Notes on designing a nanobody against an SprT domain-containing protein

The target was an SprT domain-containing protein, and the binder was a nanobody of 112 residues.

Target sequence: MTLTTQEYKKLDAAFEFFNMRLFNGELPPCLITLTRKRYAKGYFSGGMFVSRLEHKKVDEIALNPVSFTGRTDKDILGTLVHEMVHLQQHHFGKPSRGNYHNRQWANWMESLGLMPSDTGKPGGKKTGQPMTHYIIEGGSFDRACDVWLQGEDIRIGFNSLRASVSTKSNSGSKIKYSCPQCHQNCWAKPDAVLKCGICDQNMEEEQA

Starting nanobody: EVQLVESGGGLVQAGGSLRLSCVASGIDVSKYIMAWYRQPPGNERDWVATIEKYGSSYADSVKGRFTVSRDNAKNTLYLQMNSLEPEDTATYYCWDFWHQIWGQGTLVTVSS

Predicted starting complex, target first:
């Protein structure tokens, strides 16, 4: 079994386990991805994948493996179930615009023992954006997760390292940018957004 | 059609006990996650307790004093409330996780 198959089999099995245990097996199938993000722990994306043969829309739950470092499997699986509540709301509820977490979403989270909190600790706001949660000891999620964690070959196997914020040159050094049309040069910090005043085009970073 | 009907609210002195009932129709309470919420006067609705196939859980403010249970033969959810405090004064609602159905609520008043 390849690394890909071995890892994604575990994530798919976790989704199916929590679906059966917490959602009565009624959540529809969903793509589960490991998607690197700078800040978010995960996200739900409704209908943004399209099957190439049948042209059907398919949902995605993404977990951010950059965020796994320093977190327990229970914390990471809490993120999975957090996104499964968004999947539930997308199909069976009334989601708000964007990533806003409304009272309906919060009721589901609370009842599952994933208490909404904008700080991740007791006393935070329970609706809004951004939003996270904390785990209620002895709640439905906590108990289900403890059963899951007694299994064999179920451990989340990989973190993702965060990519360096510097370019191919040393951080703190300025790098060369050039206009793709007139070839005028300038030097600025990495990731600068610069526009050529003559050509009205974005300046492009040159390899150092 | 799913309906939830709460009963058993009333006036009780601090330190007393009260048992709320929620009779369900159109669903099997043993199949779905069920919860109690309460809305204190002038406040938002707060989660109180959850019961599901594998166990029960409670908000910290009621843990050790309140017990949720169900009678599957009567399709009825219960909330046993002991050692009641004035802060427990609220309208109590039962709630069906999957169908998102609320009962009408039953008022509990705890006098000091």

The site on the target combined helical residues, including R21, L22, F92, Q104, N107, W108, S111, L112, S140 and R143, with loop residues such as F23, N24, E26 and G139. Numbering runs sequentially along each chain, not by an antibody scheme.

All structures and binding effects were computed, and none was measured. Each step made two edits to the reference, the best design so far, so neither edit could be judged alone.

The first step made F97→T and H99→Y in CDR3. F97 had packed against target F23, Q88, W108 and L112, while H99 had no steady contact. The pair likely disfavored complex formation, and the starting design remained the reference. T97 kept only a backbone hydrogen bond to target W108, and Y99 found no lasting partner. Threonine was probably too small to cover this largely hydrophobic patch.

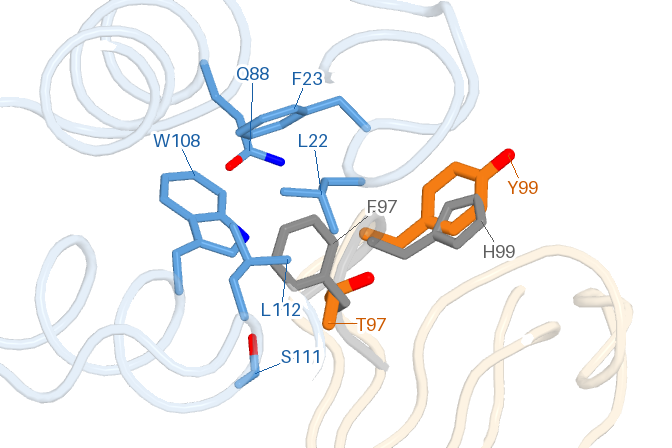
F97→T and H99→Y near target F23, Q88, W108 and L112, with old side chains gray, new ones orange and target residues blue. Throughout, dashed lines are the polar contacts of just the one model drawn; the text follows the consensus of the predictions, so the two can differ.

The next step made W98→M and Q100→D, also in CDR3. W98 had touched target F23, E26, L27, Q88 and F92, and Q100 had hydrogen-bonded to Q104 and the F92 backbone while resting on W108. Binding was expected to increase, and this variant became the reference. M98 retained target F23, E26 and F92, D100 still bonded to Q104, and binder Y32 gained a hydrogen bond to E26. Several contacts disappeared, so the gain had no obvious explanation, though flexible methionine may have fitted more easily.

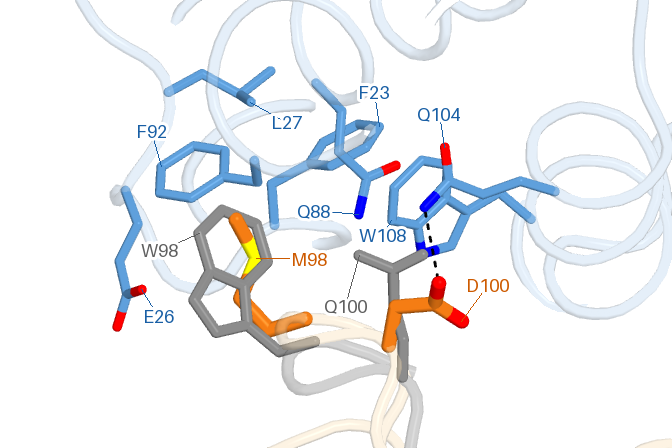
W98→M and Q100→D with target F23, E26, F92, Q104 and W108.

Then came A35→Q in CDR1 and W95→F in CDR3. A35 had no steady contact, whereas W95 lay against target N107, W108 and S111. These edits were expected to lower affinity greatly and were dropped. No reliable complex emerged. The smaller ring may have covered the helix poorly, or glutamine may have crowded the nanobody's own structure.

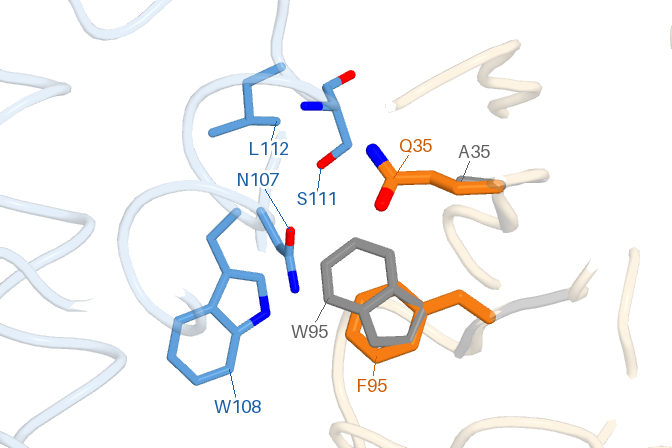
W95→F and A35→Q laid onto the reference pose, with target N107, W108 and S111.

In CDR2, E52→K was paired with Y54→H. E52 had formed a hydrogen bond with target S140 and a salt bridge with R143, and Y54 had leaned on R21. The change was predicted to hurt binding badly, so the reference stood. The nanobody could not be placed with confidence. A plausible cause was charge reversal, since lysine would repel the arginine that glutamate had attracted.

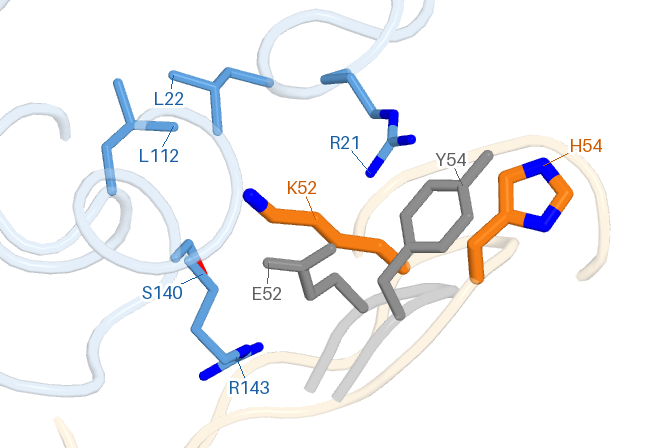
E52→K and Y54→H with target R21, S140 and R143.

Another CDR2 step made Y54→K and S56→D. Y54 had contacted target R21, and S56 had bonded through its backbone to R143. Placed in the reference, the edits shifted predicted binding unfavorably and were set aside. Both contacts survived, leaving the loss unexplained, although lysine may be a poorer neighbor for arginine than an aromatic ring is.

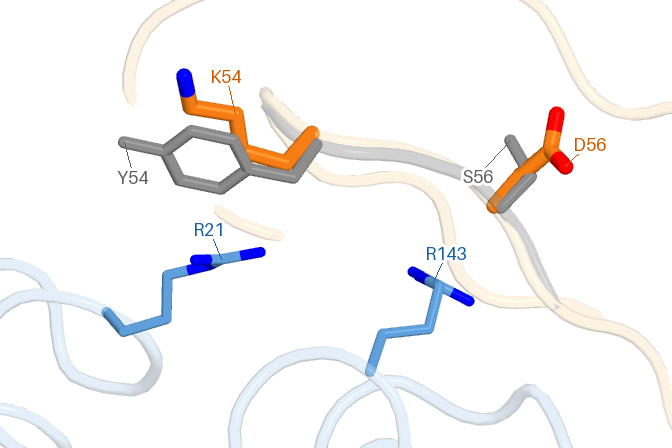
Y54→K and S56→D with target R21 and R143.

G55→I in CDR2 came with D100→S in CDR3. G55 had only grazed target R143, while D100 had bonded to Q104. The pair likely disfavored complex formation strongly and was not kept. I55 pressed against target R143 and S100 against W108, but the Q104 bond vanished, as did binder E52's salt bridge and M98's contact with target F23. The added packing apparently could not replace these interactions.

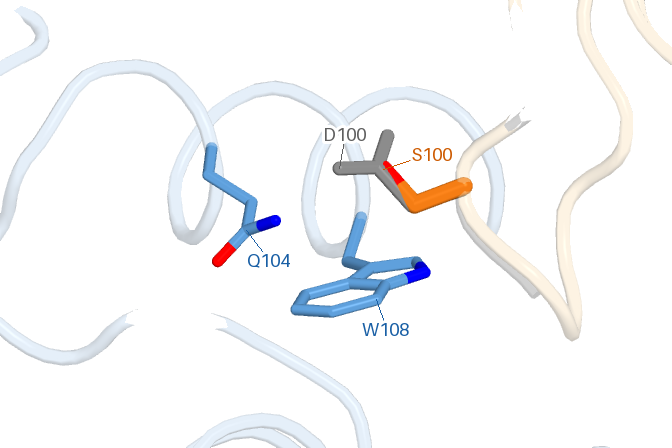
D100→S with target Q104 and W108.

The following step made T50→H and S57→D in CDR2. T50 had rested on target S111 and bonded to its backbone, while S57 had brushed G138, G139, S140 and R143. Binding was expected to fall far below that of the reference, which was retained. H50 kept the backbone bond and added one to target S140, and D57 formed a salt bridge with R143. However, binder framework residue W47 lost target E110, S111 and M115, which probably cost more than the polar contacts supplied.

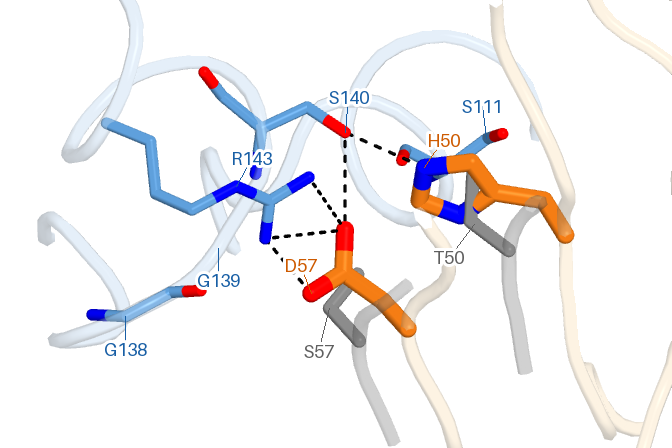
T50→H and S57→D with target S111, S140 and R143.

Next were K31→N in CDR1 and D100→K. K31 had lightly touched target N24, and D100 had bonded to Q104. The edits were expected to reduce affinity sharply and were discarded. No dependable pose remained to interpret, though a long, positive lysine may have been unable to take over aspartate's role beside target Q104.

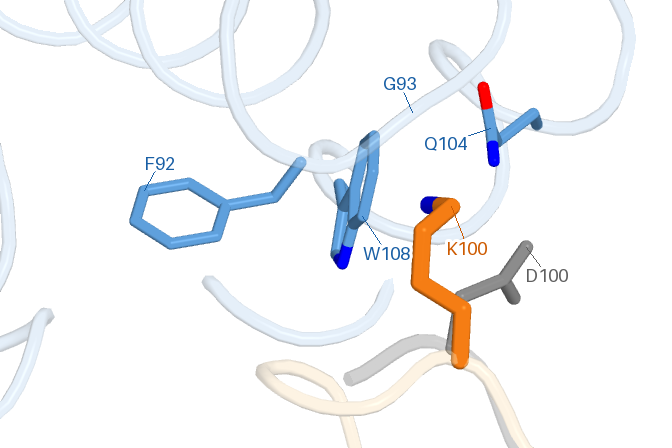
D100→K laid onto the reference pose, with target F92, Q104 and W108.

I33→Y in CDR1 was then combined with S57→E. I33 had packed against target L22, and S57 had skimmed the stretch from G138 to R143. The change was predicted to be very harmful to binding, and the reference stayed. Both new side chains were larger, but with the placement uncertain, neither could be blamed.

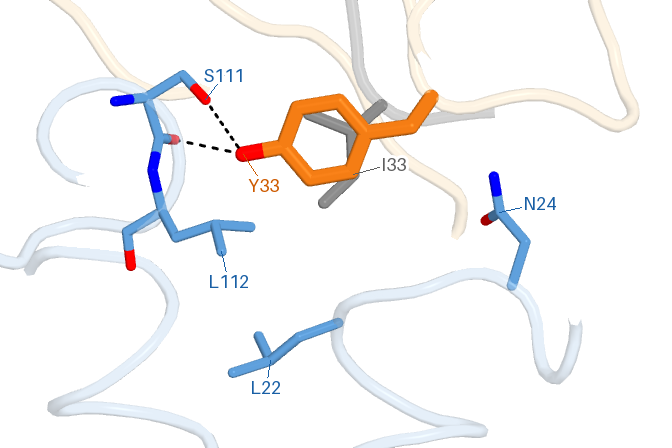
I33→Y with target L22, N24, S111 and L112.

I33→V was tried with F97→I. I33 had touched target L22, and F97 had covered F23, Q88, W108 and L112. In the reference, these edits shifted predicted binding steeply downward and were rejected. The complex had no convincing arrangement. As in the first step, the loss suggested that position 97 benefited from a broad ring, though valine also removed some packing surface.

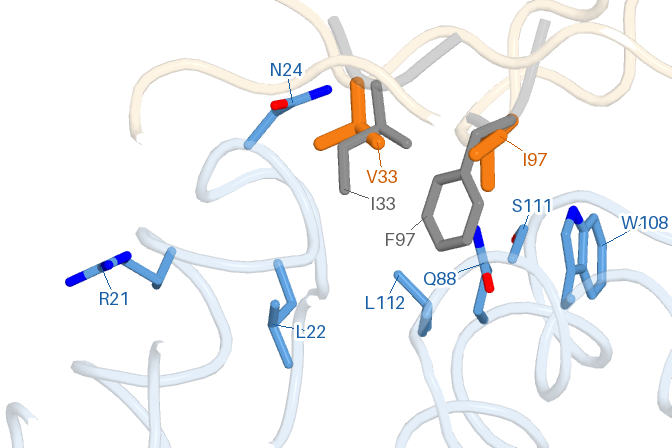
F97→I and I33→V with target L22, Q88, W108 and L112.

G55→K and S56→N changed neighboring CDR2 residues. G55 had sat at the edge of target R143, to which the S56 backbone bonded. The pair likely made complex formation much less favorable and was abandoned. No trustworthy pose was found. Since isoleucine at 55 had also accompanied a large loss, this turn may have depended on glycine's backbone freedom.

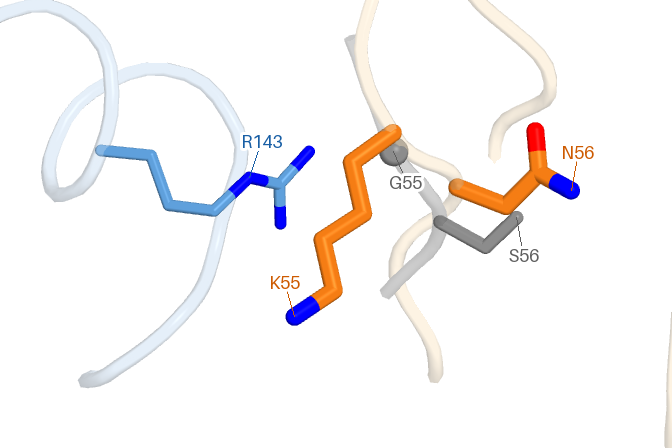
G55→K and S56→N with target R143.

I33→K was paired with H99→R in CDR3. I33 had contacted target L22, and H99 had just reached E26. Binding was expected to rise, and the variant became the new reference, carrying M98 and D100 with it. K33 packed against target L22 and L112 and hydrogen-bonded to S140, while binder K31 gained a backbone bond to N24. R99 had no steady partner. Lysine plausibly suited this spot because its carbon chain could lie along the leucines while its amine reached the serine.

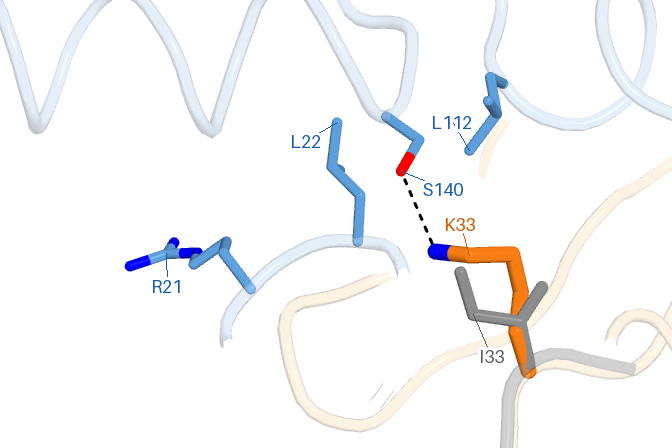
I33→K with target L22, L112 and S140.

T50→H was then combined with Y54→E. T50 had bonded to the target S111 backbone, and Y54 had rested on R21. The edits were expected to lower affinity severely and were not adopted. E54 made a salt bridge with target R21, but H50 scarcely reached S111 and S140. Binder K33 left both leucines for S111, and framework Y37 lost its bond to the target N107 backbone. In both steps that used it, histidine at 50 may have disturbed neighboring contacts.

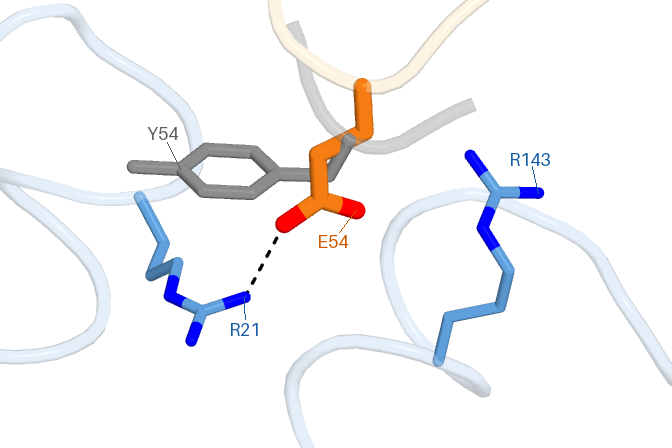
Y54→E with target R21 and R143.

K33→Y came with W95→I. K33 had engaged target L22, L112 and S140, and W95 had covered N107, W108 and S111. The change was predicted to weaken binding greatly, leaving the reference in place. Y33 kept lysine's partners and added bonds to target N24 and S111, but I95 made no steady contact. Binder W47 also lost target M115, and S56 lost R143. Removing the tryptophan was the likelier cause, consistent with the earlier phenylalanine variant.

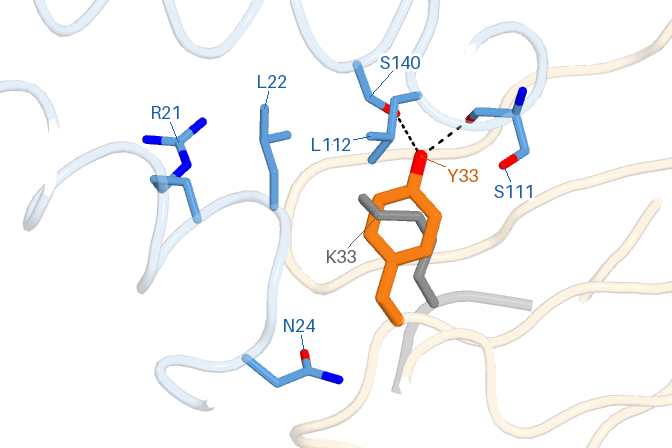
K33→Y with target L22, N24, S111, L112 and S140.

Y32→Q in CDR1 was combined with Y54→K. The two tyrosines had lain against target N24 and R21, respectively. Together the edits moved predicted binding in the unfavorable direction and were declined. Q32 only brushed N24, K54 brought positive charge near R21, and binder K33 lost its bond to target S140. Repulsion may have contributed, but glutamate at 54 had also accompanied a loss, suggesting that the ring itself mattered.

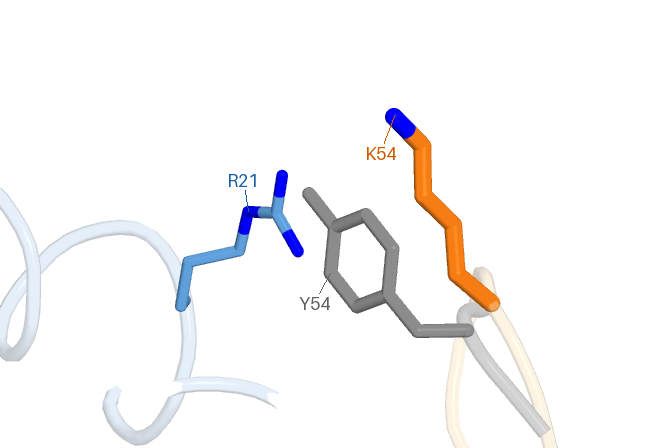
Y54→K with target R21.

Y54→I and S57→N were made in CDR2, where Y54 had touched target R21 and S57 had touched G139. The pair likely impeded complex formation substantially, and the reference was unchanged. N57 kept target G139 and bonded to S140, but binder K33 lost its own bond to that serine, and I54 had no lasting contact. The variant seemed to trade one hydrogen bond for another while giving up the ring against R21.

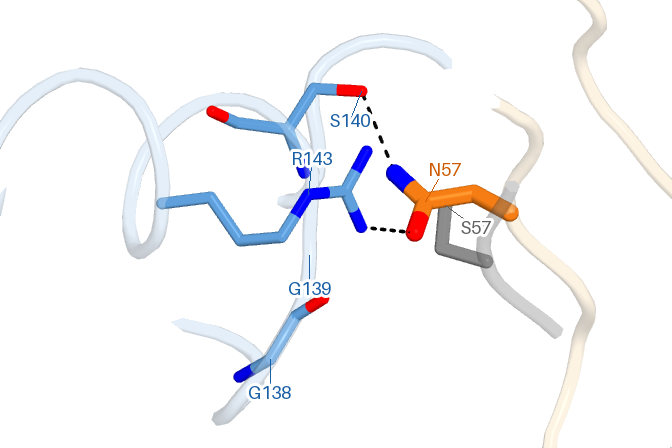
S57→N with target G139, S140 and R143.

The best design overall carried I33→K, W98→M, H99→R and Q100→D. It was predicted to bind far better than the starting nanobody, with a confidently modelled interface.

Final nanobody: EVQLVESGGGLVQAGGSLRLSCVASGIDVSKYKMAWYRQPPGNERDWVATIEKYGSSYADSVKGRFTVSRDNAKNTLYLQMNSLEPEDTATYYCWDFMRDIWGQGTLVTVSS

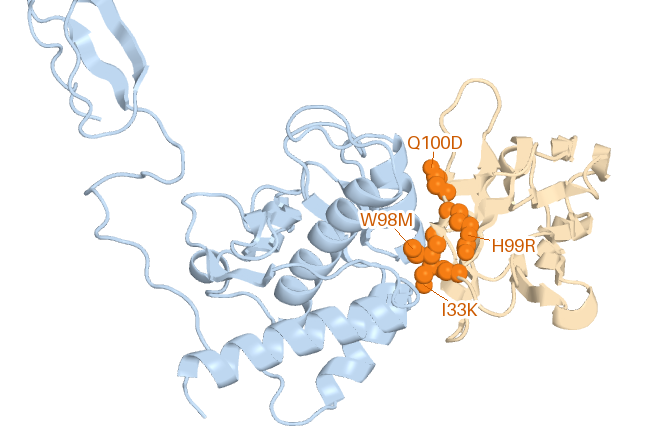
The final complex, with the target pale blue, the binder pale orange and side chains that differ from the start as orange spheres.

For this target, the predictions favored large aromatic side chains at binder positions 95 and 97, covering the surface around target W108, with framework W47 and Y37 against the same helical stretch. They favored lysine at 33 to span the target's leucines and S140, and methionine at 98 beside F23 and F92, paired with aspartate at 100 to bond with Q104. R99 came along without a clear interface role. In CDR2 they favored a compact threonine at 50, an acid at 52 facing target R143, tyrosine at 54 against R21, glycine at 55 and serines at 56 and 57.

Although every inference rested on paired edits, the predictions argued against shrinking the aromatics at 95 and 97, enlarging positions 50, 55 and 57, placing lysine near target R21 or R143, and gaining a salt bridge at the expense of established packing.